# Designing a minibinder against an archosaur trypsin inhibitor-like protein

The target is a pancreatic secretory trypsin inhibitor-like protein from Archosauria.

Target sequence: MKATVLFLLLSLALCCYQGNAETGGAAGRGTEATCGNYNLRKGCTKIFDPICGTDNLLYGNECLLCFQNLQRNTNVRIKNRGMC

Starting binder: DLIIEKLKQIWKISGLMIEEVLELIENIEEDKELLDKEMKRIEKLFKELEKYFEKVEKQADKNDQVARALMEAIRMDFEIIRELMEEFRRRRQ

Predicted starting complex, target first:
């Protein structure tokens, strides 16, 4: 009983530690883009104000990230504002 | 970078074309002959913009993140223009 419980606790600790490290930079984490009220019939403003997505792709501005998510039915989030 | 500036110019022009096609759609009940003439002018200019974009796209560095982002933004605008032109044609029938 003691050895089995200790093995389970060690396995859980390793799993959680590895999971935290793995998910710390993974796609799908980051800040949700503010995508309300964009008029997609007009497209986006033509101002280059780059955003790095959680997919590690550069977007020309936040509106373009929102537009691509809508068109492609994805949920790319903001990894950081500015260049990747 | 000359290619980046060309891409920014194309992106600005495609934005202006979206606004122009939307203006025609908003006034679709007015002079039908005038609106059809203006749409044909825009279609011709759009074809020329597409050809110019293709030339610039071939010169762009495929590993340049900024160029890639701008080219994607332009492709999104081109799709909007095509959809709006198709809407105009449907509503004129």
């Amino acid at each position: 009983m003691k050895a089995t419980v200790l093995f389970l606790l060690l396995s859980l600790a390793l799993c959680c530690y590895q999971g935290n490290a793995e998910t710390g930079g993974a796609a799908g984490r980051g800040t949700e883009a503010t995508c309300g009220n964009y008029n997609l019939r007009k497209g986006c403003t033509k101002i280059f104000d780059p955003i790095c997505g959680t997919d590690n792709l550069l977007y020309g501005n936040e509106c373009l990230l929102c537009f691509q998510n809508l068109q492609r039915n994805t949920n790319v989030r903001i990894k950081n504002r500015g260049m990747c | 970078d000359l290619i980046i500036e060309k891409l920014k110019q194309i992106w600005k022009i495609s934005g202006l074309m979206i606004e122009e096609v939307l203006e025609l759609i908003e006034n679709i009940e007015e002079d039908k002959e005038l609106l059809d003439k203006e749409m044909k002018r825009i279609e011709k200019l759009f074809k020329e913009l597409e050809k110019y974009f293709e030339k610039v796209e071939k010169q762009a560095d495929k590993n340049d993140q900024v160029a890639r982002a701008l080219m994607e933004a332009i492709r999104m605008d081109f799709e909007i223009i095509r959809e709006l032109m198709e809407e105009f044609r449907r509503r004129r029938q």

Every structure and binding outcome here comes from computational prediction, and none has been measured.

## Around target Gln71, Phe48 and Phe67

What does Glu83Arg do in the binder's helix 3, where the glutamate has no steady contact with the target?

Result: The mutation is predicted to strengthen binding, and this design becomes the baseline. Arg83 only grazes target Gln71, which explains little. Swapping a negative charge for a positive one may suit the local electrostatics.

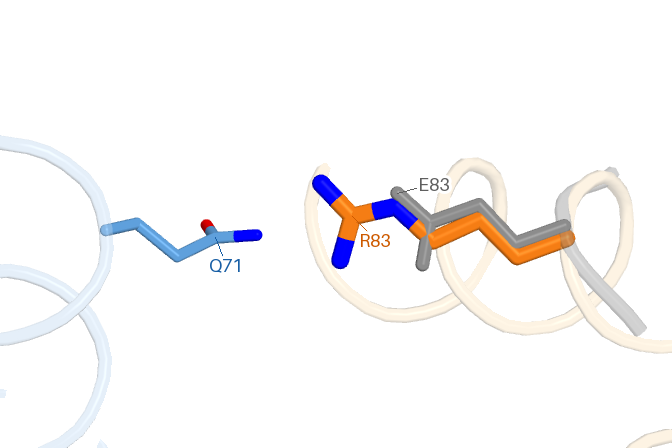
Glu83Arg beside target Gln71, with the old side chain in gray, the new one in orange and target residues in blue. Dashes in these pictures mark polar contacts in a single prediction; the text goes by what most predictions agree on, which may be fewer bonds.

Binder Trp11, in helix 1, packs against target Lys46, Ile47, Phe48 and Leu64. How does Trp11Ala fare?

Result: Predicted binding is far weaker, so the tryptophan stays. The variant has no reliable bound pose. A methyl group presumably cannot cover the largely nonpolar patch that the indole ring spans.

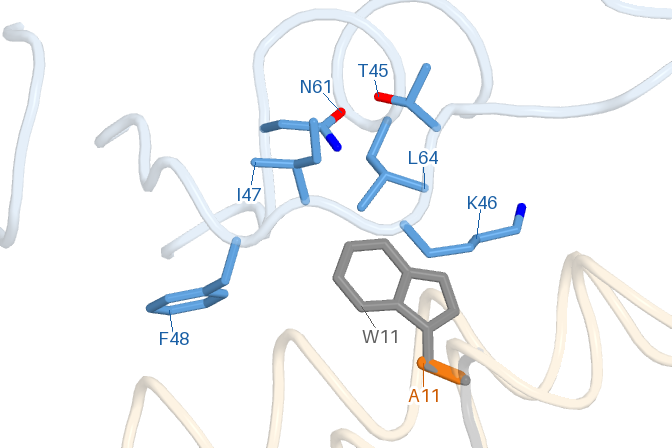
Trp11Ala laid onto the baseline pose, with target Lys46, Ile47, Phe48 and Leu64.

In helix 3, binder Met76 rests on target Phe67 and Gln68. What follows from Met76Phe?

Result: The design is about level by the score and is not adopted. Phe76 packs against target Phe67 but no longer Gln68, and binder Ile80 loses its own contact with Phe67. The ring seems to replace existing packing without adding to it.

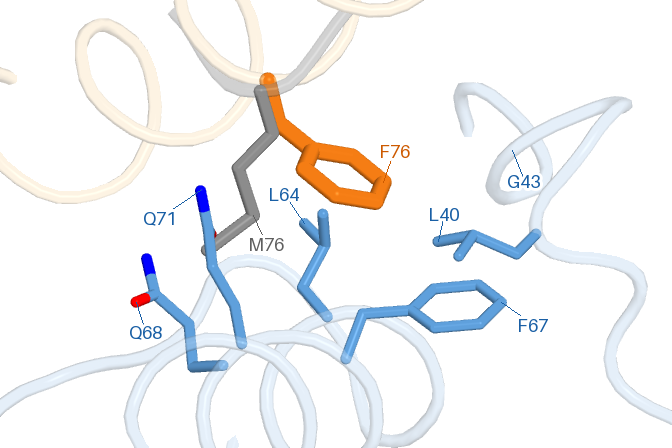
Met76Phe, with target residues including Leu64, Phe67, Gln68 and Gln71.

Binder Ile80 leans on target Phe67, while binder Arg83 brushes target Gln71. What happens with Ile80Arg and Arg83Leu together?

Result: The pair is expected to reduce affinity sharply, and the baseline stands. No convincing complex emerges. Putting a charge in place of hydrophobic packing is a plausible cause, but this design cannot separate the two mutations.

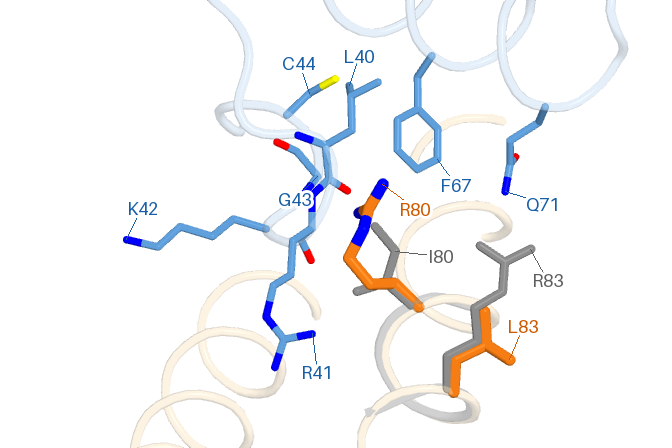
Ile80Arg and Arg83Leu laid onto the baseline pose, with target Arg41, Lys42, Phe67 and Gln71.

## The target's strands and the surface beside them

Binder Gln65, in helix 3, lies against Leu58 on a target strand. What does Gln65Val do there?

Result: It is far inferior by the score and is dropped. The model cannot place this binder with confidence. Although valine is more hydrophobic, it is shorter and branches next to the backbone, so it may reach the leucine poorly and sit less comfortably in a helix.

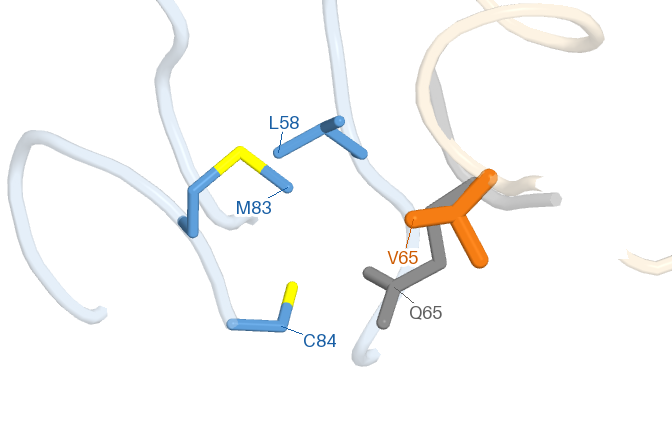
Gln65Val, with target Leu58, Met83 and Cys84.

Binder Trp11 covers the patch around target Phe48, and binder Glu72, in helix 3, forms a salt bridge with target Arg72. How do Trp11Leu and Glu72Asp fare together?

Result: Predicted binding is much weaker, with no dependable pose, and neither mutation is kept. Each preserves its chemical class but loses reach. Leucine may underfill the patch, aspartate may fall short of the arginine, or both.

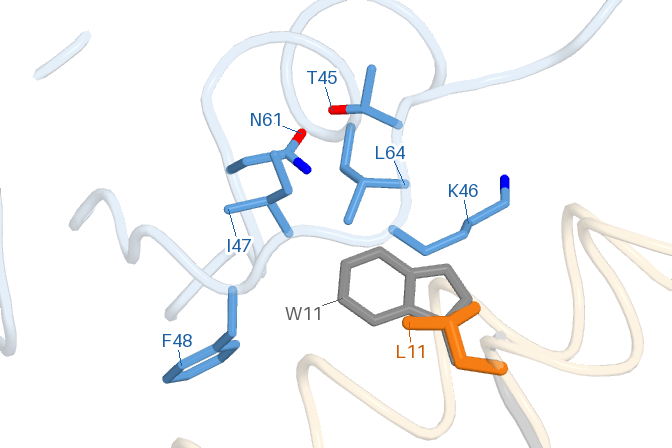
Trp11Leu laid onto the baseline pose, with target Lys46, Ile47, Phe48 and Leu64.

In helix 3, binder Arg68 makes only glancing contact with target Leu57, and binder Ile80 packs against target Phe67. What comes of combining Arg68Lys with Ile80Arg?

Result: The combination is predicted to weaken binding greatly and is set aside. Its bound position is uncertain. Lysine retains the charge at position 68, so suspicion falls on Ile80Arg, which has now appeared in two designs with large losses.

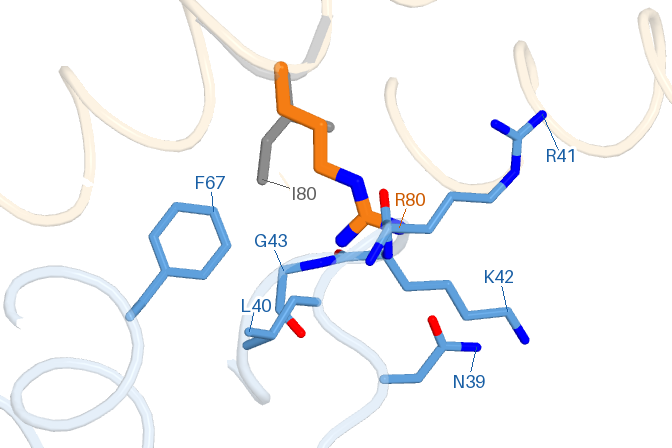
Ile80Arg laid onto the baseline pose, with target Leu40, Arg41, Lys42 and Phe67.

What about Ile80Arg alone, replacing the binder isoleucine that touches target Phe67?

Result: This design is also far inferior by the score, with no credible pose, so Ile80 remains. The mutation is enough to cause a large loss, though that does not show its earlier partners are harmless. Arginine probably gives up snug nonpolar packing while bringing positive charge near target Arg41 and Lys42.

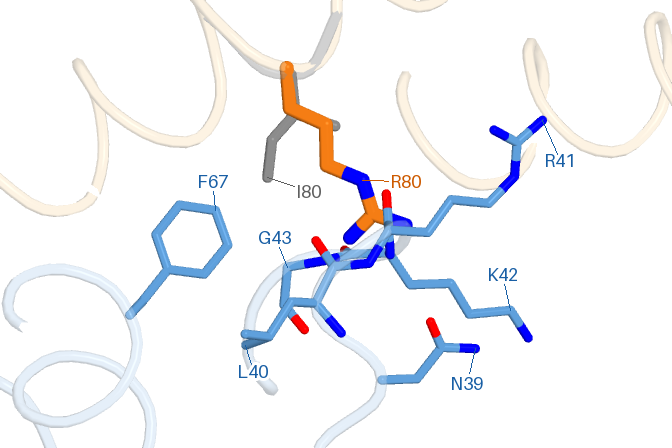
Ile80Arg on its own, laid onto the baseline pose, with target Arg41, Lys42 and Phe67.

Binder Ala69, in helix 3, sits against the target's strand residues Leu58 and Tyr59. What is the effect of Ala69Val?

Result: A large drop in affinity is expected, and the alanine is retained. No bound arrangement is predicted with confidence. The helix likely passes so close to the strand that extra methyl groups crowd it.

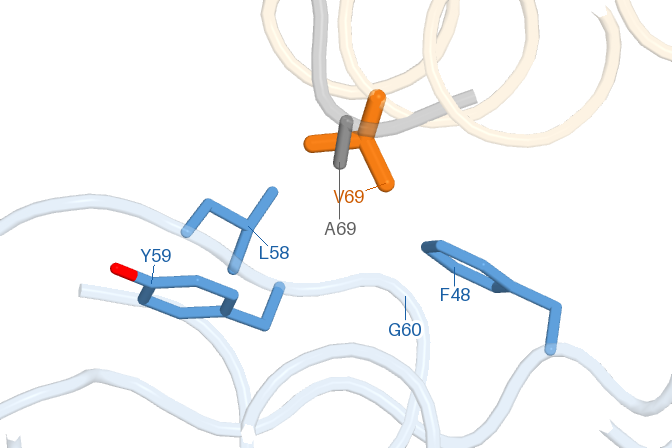
Ala69Val, with target Phe48, Leu58, Tyr59 and Gly60.

## The patch from target Phe48 to Leu64

Binder Lys8, in helix 1, packs against target Phe48, whereas binder Asp31 lies in a loop with no steady target contact. How do Lys8Phe and Asp31Gly fare together?

Result: Predicted binding is stronger, and both mutations join Glu83Arg in the new baseline. Phe8 packs against target Phe48, while Gly31 still has no steady contact. Elsewhere, binder Arg68 now packs against target Leu57 and hydrogen-bonds to the backbone of target Leu58. An aromatic ring may be a better partner for Phe48, and glycine may ease the loop's turn, but neither mutation is tested alone, so neither can claim the gain.

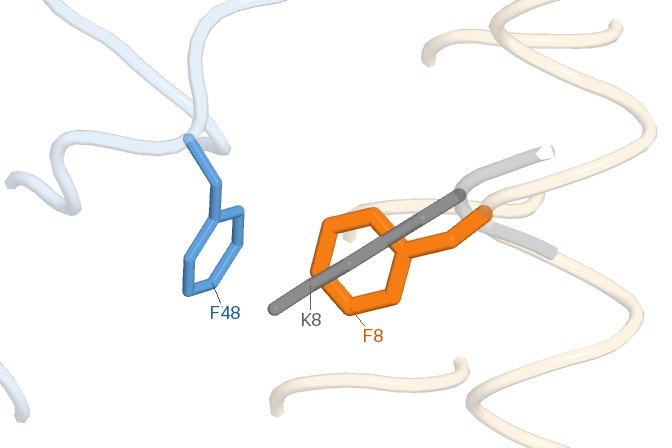
Lys8Phe beside target Phe48.

Binder Ala73, in helix 3, touches target Leu64. What does adding a hydroxyl through Ala73Ser do?

Result: It is predicted to weaken binding and is not carried forward. Ser73 still touches target Leu64, but binder Arg68 loses both its packing on Leu57 and its hydrogen bond to Leu58. A polar group probably suits the leucine poorly and may shift the helix.

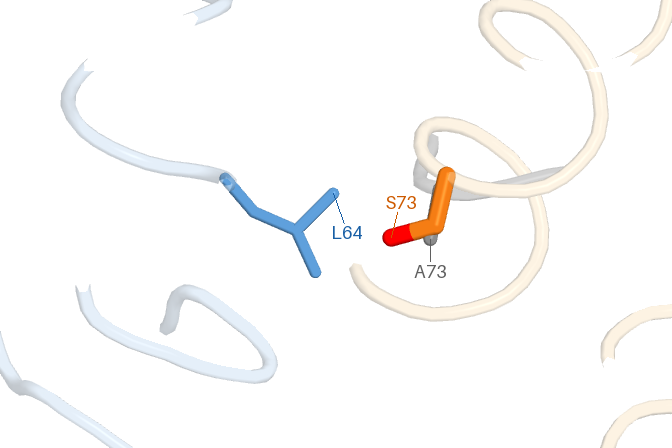
Ala73Ser beside target Leu64.

Binder Trp11 spans target Lys46, Ile47, Phe48 and Leu64, and binder Ile80 meets target Phe67. What happens with Trp11Phe plus Ile80Thr?

Result: The design is far inferior by the score and lacks a trustworthy pose, leaving the baseline in place. Phenylalanine offers a smaller ring, and threonine is smaller and more polar than isoleucine. Either could thin the hydrophobic contact, and their shares of the loss are unknown.

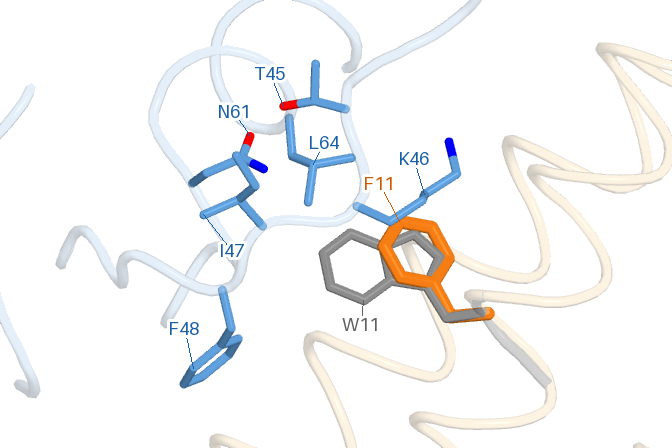
Trp11Phe laid onto the baseline pose, with target Lys46, Ile47, Phe48 and Leu64.

## Along helix 3

Binder Met76 still lies on target Phe67 and Gln68. How does Met76Phe behave now that the baseline carries Phe8 and Gly31?

Result: Predicted binding is essentially unchanged, and methionine stays. As before, Phe76 contacts target Phe67 but not Gln68, and binder Ile80 loses touch with Phe67. The ring may compensate for the isoleucine's lost packing, something Ile80Arg apparently cannot do.

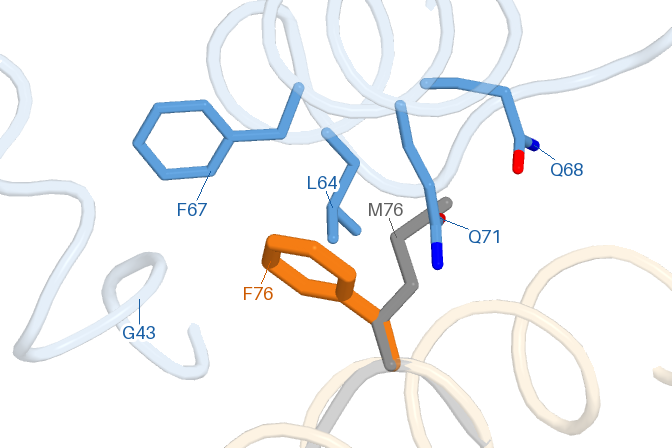
Met76Phe, with target Gly43, Leu64, Phe67, Gln68 and Gln71.

Near the end of helix 3, binder Arg91 has no steady target contact. What does Arg91Leu bring?

Result: The score is about the same, and the mutation is not kept. Leu91 makes no steady contact either, so its hydrophobic surface likely has nothing on the target to cover.

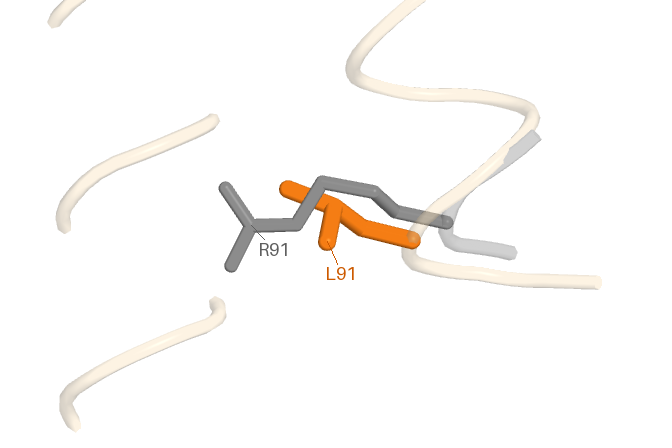
Arg91Leu, with no target residue close enough to be drawn.

Binder Glu72 and Asp77 form salt bridges with target Arg72 and Lys46, respectively. What is the outcome of Glu72Gln together with Asp77Asn?

Result: The pair is expected to reduce affinity severely, so both acids stay. The model finds no well-defined complex. These amides keep nearly the same shapes without the charges, suggesting that charge matters at one or both positions.

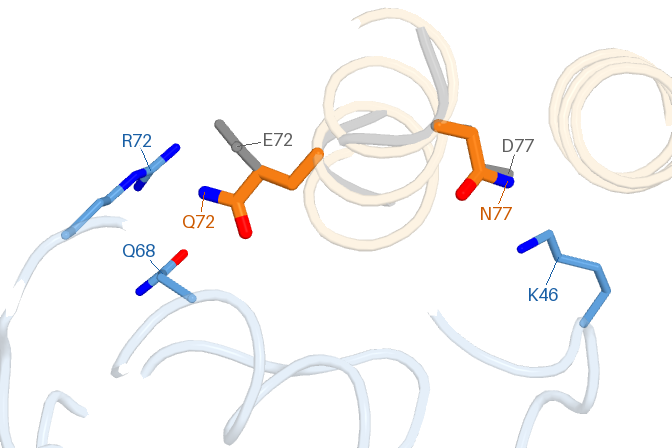
Glu72Gln and Asp77Asn laid onto the baseline pose, with target Lys46, Gln68 and Arg72.

Binder Ala69 packs against target Leu58 and Tyr59. What does Ala69Val do in the baseline containing Phe8 and Gly31?

Result: Predicted binding is weaker, though by less than before, and the mutation is rejected. This time a pose holds, with Val69 touching target Leu58 but not Tyr59. Binder Gln65 loses its contact with Leu58, and binder Arg68 loses its Leu57 packing and its hydrogen bond to Leu58. This fits the idea that valine props the helix away from the strand.

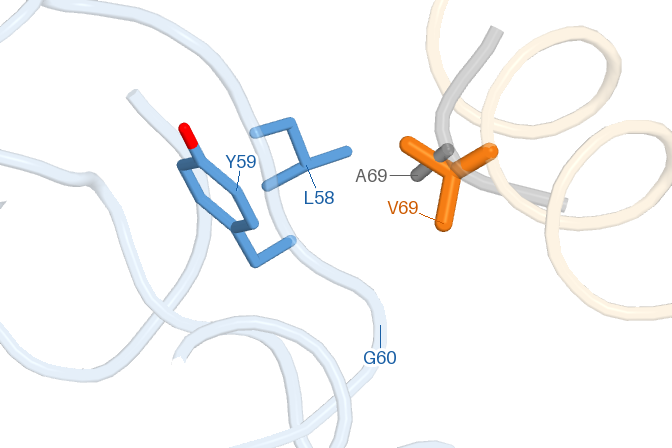
Ala69Val, with target Leu58, Tyr59 and Gly60.

## The interface as a whole

The best design carries Lys8Phe, Asp31Gly and Glu83Arg. It is superior to the starting binder by the score, and its interface is predicted with confidence.

Final binder: DLIIEKLFQIWKISGLMIEEVLELIENIEEGKELLDKEMKRIEKLFKELEKYFEKVEKQADKNDQVARALMEAIRMDFEIIRRLMEEFRRRRQ

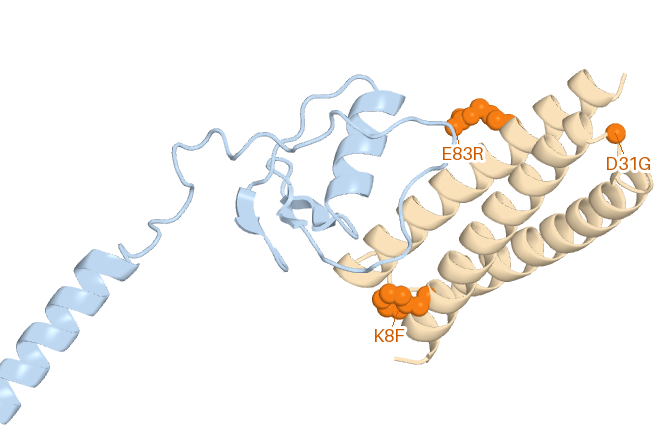
The final complex, with the target in pale blue, the binder in pale orange and side chains that differ from the start as orange spheres.

What does this target want from a binder? The predictions favor large aromatics on helix 1: Trp11 across target Lys46, Ile47, Phe48 and Leu64, and Phe8 beside Phe48, although Phe8 is only tested alongside Gly31. Every design that shrinks Trp11 loses heavily.

On helix 3, they favor small, nonpolar Ala69 against target Leu58 and Tyr59, and Ala73 against target Leu64. Target Phe67 is best met by hydrophobic side chains: Ile80, with methionine or phenylalanine at binder position 76. The longer Gln65 and Arg68 reach along the target's strand.

The favored designs also keep acidic Glu72 and Asp77 opposite target Arg72 and Lys46, and prefer arginine to glutamate at binder position 83. Binder Leu22, Val66, Leu84 and Glu87 make contacts too, but their importance is untested.

The changes to avoid, by these predictions, are arginine at binder position 80, valine at 65 or 69, serine at 73, a much smaller side chain at 11, and neutralizing Glu72 and Asp77 together.